# Mutations in a minibinder designed against a Vibrio LpdD-like protein

## The starting design and its position on the target

The starting design was a 90-residue helical minibinder directed at an LpdD-like chaperone-like domain-containing protein from Vibrio. The target sequence may represent one domain of that protein.

Target: MKYELTTIRDTKITLSVCVAGDDLSLTLYGGEKGHIGAVTLGYAHNGKVNYETLSVPEHKEHFLTRNLIEYVVPQYAKTCVISCGIHWDNITQDEIEQSVQDSIKLVSRYLNDLENTLQ

Starting design: NSAKDAFEAVDKYLEYLKKRINAEAISEIVEILEELAEEYPEKVLYYIEKLLKFIDEKEKEKKQYRFMFKVYKKKLKKLRKEVEKLLEKQ

Structure prediction before any mutation:
């Protein structure tokens, strides 16, 4: 399933969701020319959230995938992988901040829908 | 009047947040406050402080929202500075 919103420079970001039993695979992508910059695998173990991140050099998506894992695991999935490829050329600091806010909003939209169906 | 309706929407989002933490609700509040800051800076400042206090209280209890709260606190603090400058120019 997919969720979308319009963000900086009137471009689209998309969240693609794949459910694997109790686990989630999330792909967050878009902007002007999206390509995967990072992936984080997170899981709950011994009462802690653990994660491993792989990233492409000079990309900041690892920050986003790593932090979003804490939002998802363990409340919404025991194990979750988040891949991210969001890119804009010559992005400003204000634009980075807005794109991060919109990425959180997009993930929150899915998690809110998931929470309503678990009623 | 649309300003009255907008502040009423802020109140409804704040009540919603007491029941469920949600980034879309926080985002909607911030957008409304940004739109009204120049015309109603005192009232906007009141709601900024109210939302910051709420976030500060909840982040001690709800670790899973830490990233979301950090992001929106930064946005609210930037807006607060802008509103405070508007009030100083009166």
């Amino acid at each position: 399933m997919k969720y979308e919103l319009t963000t900086i420079r009137d471009t689209k970001i998309t969240l693609s969701v794949c459910v694997a039993g109790d686990d989630l695979s999330l792909t967050l992508y878009g902007g002007e020319k999206g390509h995967i910059g990072a992936v984080t695998l997170g899981y709950a173990h011994n009462g802690k959230v653990n994660y491993e991140t792989l990233s492409v050099p000079e990309h900041k998506e690892h920050f986003l995938t790593r932090n979003l894992i804490e939002y998802v695991v363990p409340q919404y999935a025991k194990t979750c992988v988040i891949s991210c490829g969001i890119h804009w050329d010559n992005i400003t600091q204000d634009e980075i901040e807005q794109s991060v806010q919109d990425s959180i909003k997009l993930v929150s939209r899915y998690l809110n829908d998931l929470e309503n169906t678990l009623q | 009047n649309s300003a009255k309706d907008a502040f009423e929407a802020v109140d409804k989002y704040l009540e919603y947040l007491k029941k469920r933490i949600n980034a879309e609700a926080i985002s909607e509040i911030v957008e409304i406050l940004e739109e009204l800051a120049e015309e109603y800076p005192e009232k906007v400042l009141y709601y900024i402080e109210k939302l910051l206090k709420f976030i500060d209280e909840k982040e001690k209890e709800k670790k899973q929202y830490r990233f979301m709260f950090k992001v929106y606190k930064k946005k609210l603090k930037k807006l607060r500075k802008e509103v405070e400058k508007l009030l100083e120019k009166q």

All structures and binding outcomes described here were estimated by computation, and none was measured.

The binder lay across a largely helical face of the target. On binder helix 4, F67, M68 and V71 met a nonpolar patch around target L64, Y71, V100 and I104, while K74, K75 and K78 reached the acids and amides from target D94 to Q101. Just before this helix, binder Q64 and Y65 contacted target Q75 and Y71, respectively. Binder helix 2 presented E24, E28 and E31 to target K105 and R109, and binder R20, in the preceding loop, paired with target E115.

Each mutant was built on and compared with the current lead, the best design at that point. Mutations always refer to the binder, and target residues are identified as such.

## Helix 2 and the binder loops

S27E+K63Y+Y72N was predicted to render the binder far less sticky toward the target. S27 in helix 2 had rested against target K105, and Y72 in helix 4 against target Q101, whereas K63 in the loop had no consistent partner. The mutant could not be placed reliably on the target, so its contacts were unknown and no single mutation could be blamed.

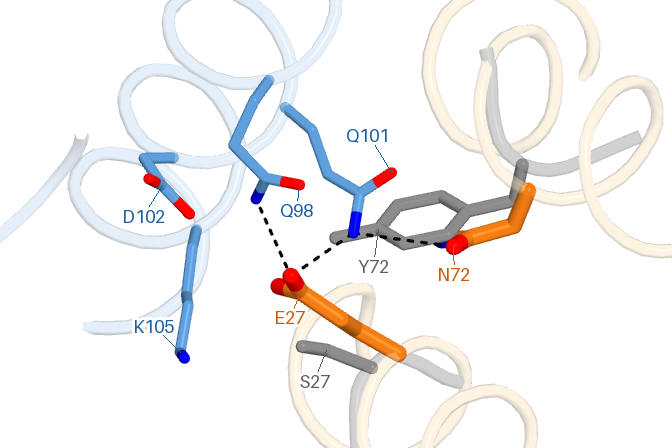
S27E and Y72N near target Q98, Q101, D102 and K105, with old side chains in gray, new ones in orange and target residues in blue. Each close-up shows one of several predicted models, with close polar atoms joined by dashes; the description keeps to bonds found in a majority of the models.

E28D gave approximate parity in predicted affinity. The helix 2 glutamate had formed a salt bridge with target K105, which the shorter aspartate only grazed. That bridge seemed dispensable here, perhaps because E31 offered the same lysine another acid. The starting design remained the lead.

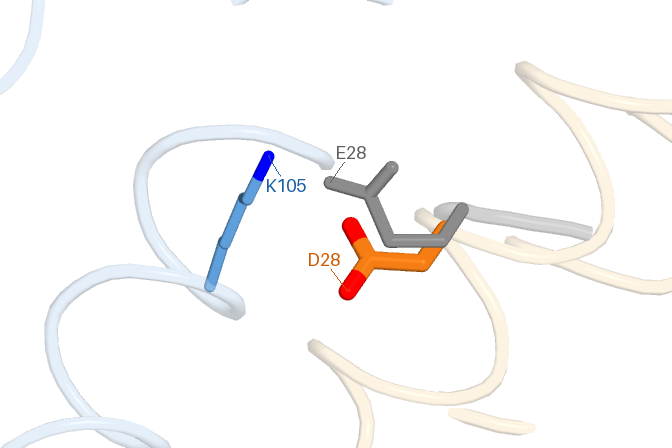
E28D beside target K105.

In the Y65I mutant, the modelled hold on the target was much weaker. The loop tyrosine had lain against target Y71, and with isoleucine no dependable binding position emerged. A flat aromatic ring probably suited the target's ring better than a branched aliphatic group did.

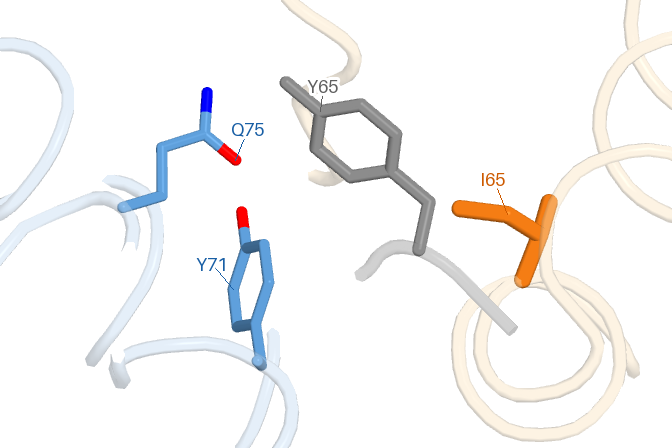
Y65I with target Y71 and Q75.

R20K was predicted to make the binder stickier. The loop arginine had hydrogen-bonded to target N112 and N116 and formed a salt bridge with target E115; lysine kept the N112 and E115 interactions. Elsewhere, binder S27 gained a hydrogen bond to target K105, binder Q64 settled against target Q75, and binder E28 lost its salt bridge. These shifts suggested a small reseating of the binder but did not clearly explain the gain. R20K was carried forward in the current lead.

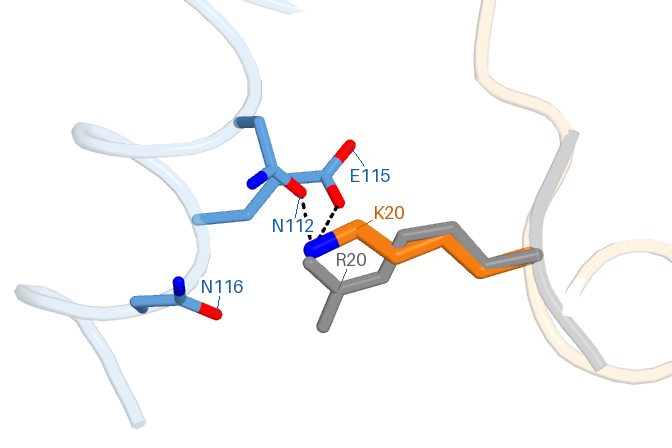
R20K with target N112, E115 and N116.

S27A brought a loss of predicted affinity. Alanine still touched target K105 but lacked the hydroxyl that had hydrogen-bonded to it, and binder M68 lost contact with target Y71. The return of the E28 salt bridge and new contacts from binder V71 and Y72 apparently did not compensate, suggesting that a small hydrogen-bonding side chain was useful at position 27.

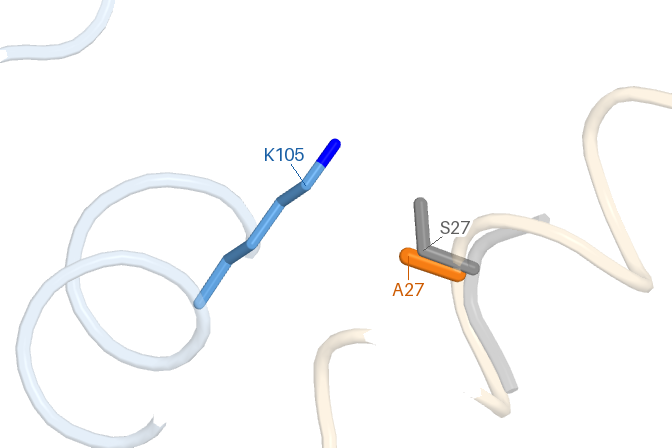
S27A beside target K105.

In the I21V+V30I+E31D mutant, the computed hold on the target was essentially unchanged. Loop position 21 and helix 2 position 30 had no lasting target contact before or after, and D31 lost the marginal contact of E31 with target K105. The hydrogen bond from binder S27 disappeared, while binder V71 reached target V100 and binder Y72 bonded to the backbone of target Q101. These changes may have offset one another, and the mutations were not retained.

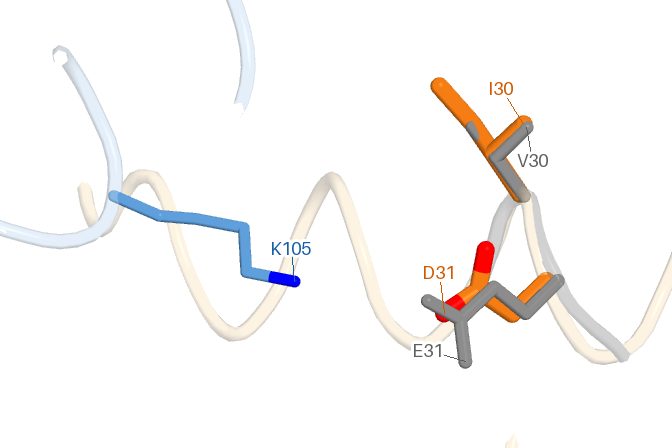
E31D and V30I near target K105.

## The nonpolar patch and its borders

F67T+V71S+K74S was expected to leave the binder far less sticky. In helix 4, F67 had covered target L64, N67, V100 and I104, V71 had met target Q101 and I104, and K74 had paired with target E97. No credible complex was obtained for the mutant. Small hydroxyl-bearing residues plausibly removed both nonpolar surface and charge pairing, although the separate effects were unresolved.

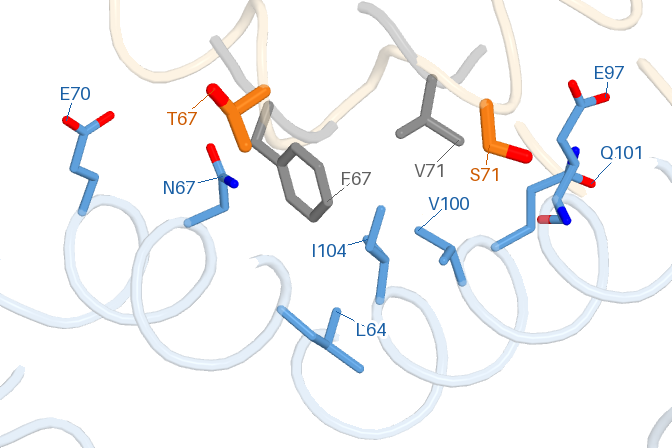
F67T and V71S, laid onto the earlier design's pose, with target L64, N67, E70, E97, V100, Q101 and I104.

K20H+E42D+F67Y showed a loss of predicted affinity. Histidine, shorter than lysine and mostly uncharged, gave up the bond to target N112 and only brushed target E115. Position 42 in helix 3 stayed out of contact, and Y67 kept the partners of F67. Binder S27 lost its hydrogen bond, while binder E28 and Y65 gained polar contacts. The missing charge at position 20 or the added hydroxyl in the nonpolar patch could each have contributed.

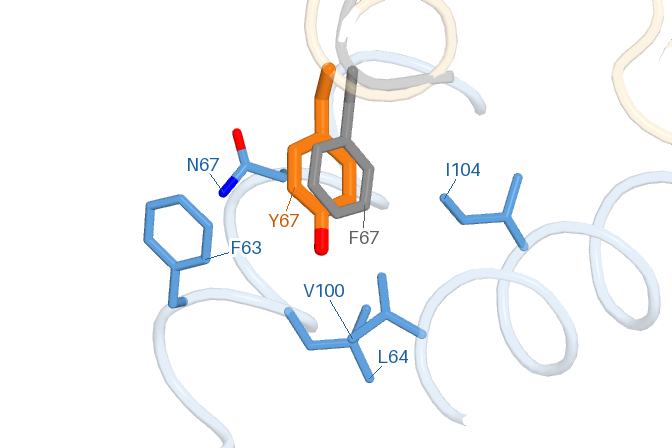
F67Y with target F63, L64, N67, V100 and I104.

In the Q64R mutant, the predicted hold was weaker. Arginine leaned against target Q75, as the loop glutamine had, but the distant hydrogen bond between binder S27 and target K105 was lost. The local contacts did not account for the result.

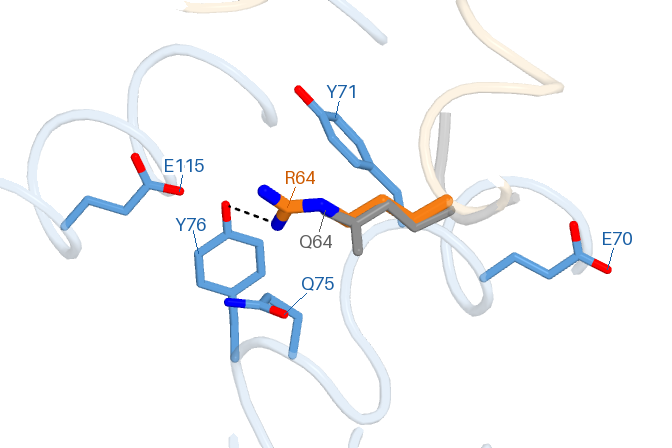
Q64R with target E70, Y71, Q75, Y76 and E115.

E28D+Y65F+M68P was predicted to render the binder far stickier. D28 formed a salt bridge with target K105, which E28 had not maintained in the lead. F65 kept an aromatic ring against target Y71, and P68 retained the contacts of methionine with target Y71 and I104. Binder S27 moved from target K105 to hydrogen-bond with target Q101 through both side chain and backbone, and binder N22 replaced K20 as the partner of target N112.

Proline is often well accommodated near the start of a helix and may have stiffened this end of helix 4. E28D alone had been neutral in the starting design, but the individual contributions here were not isolated. All three mutations entered the current lead.

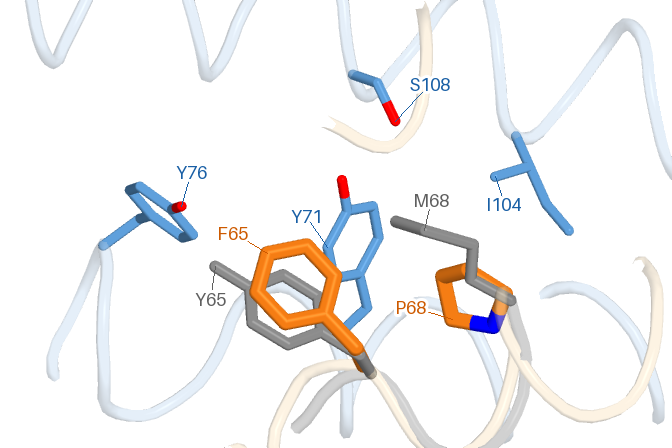
M68P and Y65F with target Y71, Y76, I104 and S108.

## Helices 2 and 4 around target Q101

K78L produced a large loss of predicted affinity. The helix 4 lysine had formed salt bridges with target D94 and E97, whereas leucine scarcely reached E97. Hydrogen bonds from binder S27 to target Q101 and from binder E31 to target Q98 also disappeared. Positive charge at this acidic end of the site probably helped to position both helices.

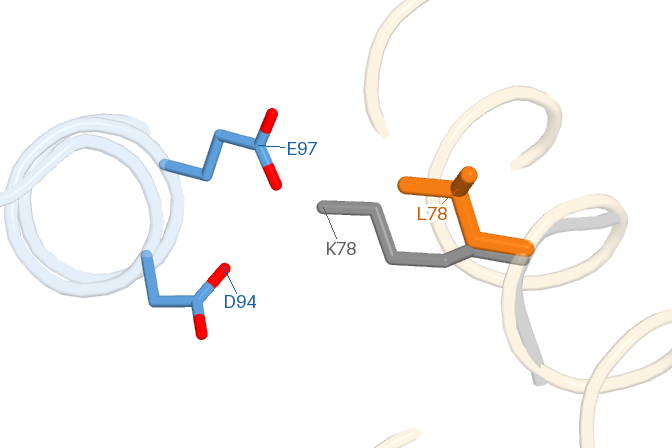
K78L with target D94 and E97.

In the V30E mutant, the modelled hold was weaker. Valine had lightly touched target Q101, and glutamate found no stable partner. Binder Y72 moved against target Q101 and I104, while binder S27 and E31 lost their bonds to target Q101 and Q98. An acid may have been unwelcome on this already acidic helix, close to target D102.

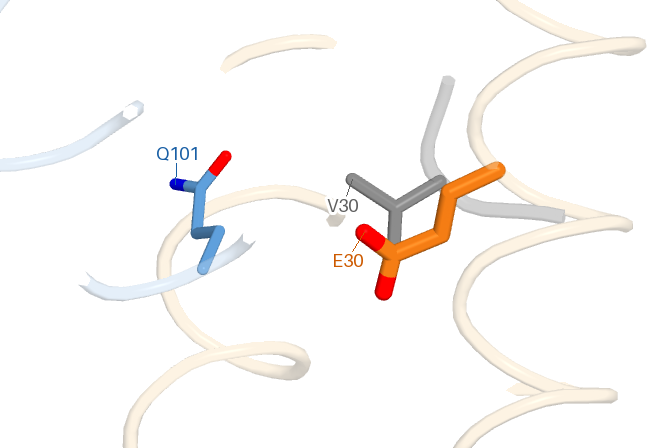
V30E beside target Q101.

V71L was computed to make the binder much less sticky. The helix 4 valine had nestled among target V100, Q101 and I104, and the leucine mutant adopted no well-defined position on the target. Because leucine is also nonpolar, its extra length was the likely problem in a closely fitted space.

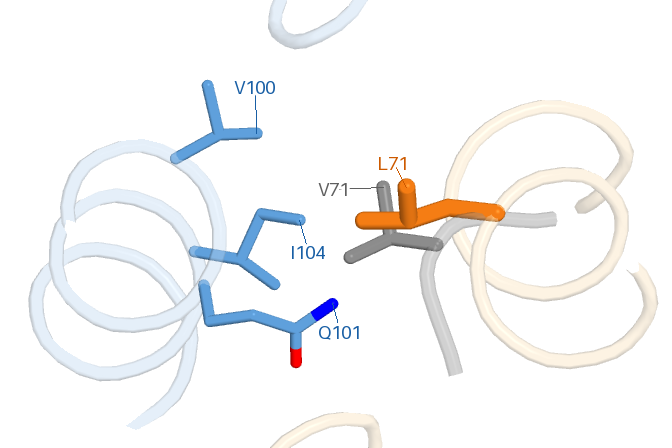
V71L with target V100, Q101 and I104.

E24P+R66K+K75R resulted in a large loss of predicted affinity. E24 in helix 2 had lain against target K105 and R109 and formed a salt bridge with the latter. In helix 4, R66 had paired with target E70, and K75 had hydrogen-bonded to target Q98 and Q101. The mutant's placement was too uncertain to assign contacts. Proline removed an acid and the other mutations reshaped basic side chains, so several causes were possible.

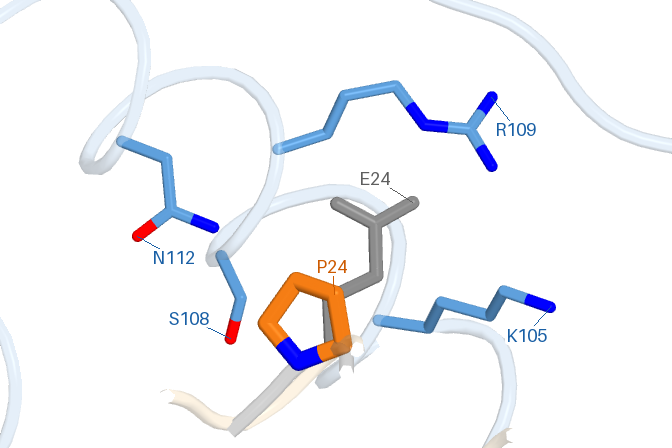
E24P, laid onto the earlier design's pose, with target K105, S108, R109 and N112.

In the V30I mutant, the predicted hold was stronger. Isoleucine, like valine, only skimmed target Q101. Binder K75 no longer pressed against that glutamine but kept its hydrogen bonds. The contacts offered no clear explanation, although a slightly larger nonpolar residue may have supported helix 2. V30I, which had earlier been part of a neutral combination in a different background, joined the current lead.

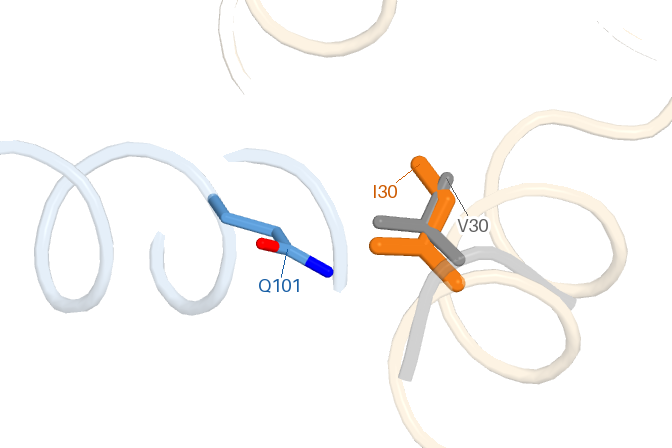
V30I beside target Q101.

K75R was predicted to leave the binder far less sticky. Lysine had hydrogen-bonded to target Q98 and Q101, whereas arginine bonded only to Q101 and lay against it. Binder S27 and E31 lost their bonds to the same glutamines, although binder R66 gained one to target N67. The charge was unchanged, so the bulkier guanidinium group probably disturbed this polar network.

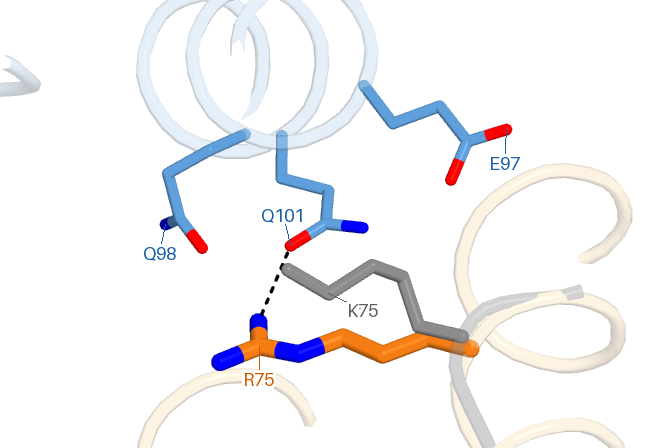
K75R with target E97, Q98 and Q101.

S27A+Q64R+K75R gave a loss of predicted affinity. A27 contacted target K105 instead of bonding to target Q101. R64 lay against target Y71 and Q75 but lost the glutamine's hydrogen bond to target Y76. R75 again missed target Q98, as did binder E31. Binder Y72 gained contacts with target Q101 and I104, which may explain why the decline was milder than with K75R alone.

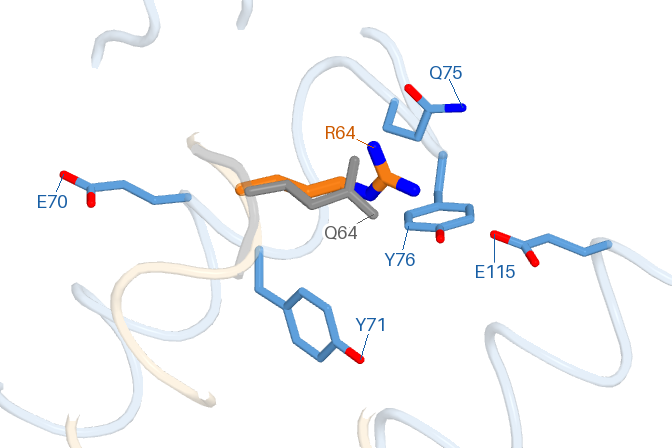
Q64R with target E70, Y71, Q75, Y76 and E115.

## The interface as a whole

The best design carried R20K+E28D+V30I+Y65F+M68P. Its interface was modelled with confidence, and its predicted binding was far better than that of the starting design.

Best design: NSAKDAFEAVDKYLEYLKKKINAEAISDIIEILEELAEEYPEKVLYYIEKLLKFIDEKEKEKKQFRFPFKVYKKKLKKLRKEVEKLLEKQ

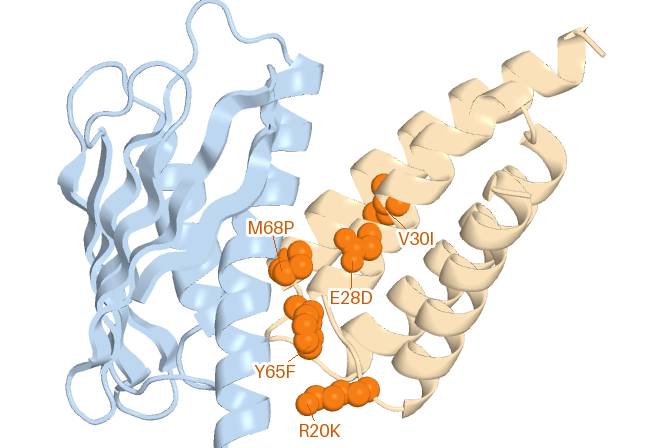
The whole final complex, with the target in pale blue, the binder in pale orange and side chains that differ from the start as orange spheres.

The predictions favored a closely fitted nonpolar center: binder F67 over target L64, N67, L68, V100 and I104, a compact valine at binder position 71, and an aromatic ring at position 65 against target Y71. Proline at position 68 suited this center as part of a combination.

Around it, the preferred design matched the target's charges. Binder K78 and K74 faced target D94 and E97, binder R66 faced target E70, and binder K20 faced target E115. Binder E24, D28 and E31 met target R109 and K105, although E31 also sat near the like-charged target D102. The target's Q98 and Q101 were best served by lysine at binder position 75 and serine at 27, with isoleucine nearby at 30, while glutamine was preferred at 64.

The predictions argued against leucine at binder position 71 or 78, isoleucine at 65, alanine at 27, glutamate at 30, and arginine at 64 or 75. At the closely fitted positions 71 and 75, preserving nonpolar character or charge was not enough, and the size and shape of the side chain also appeared to matter.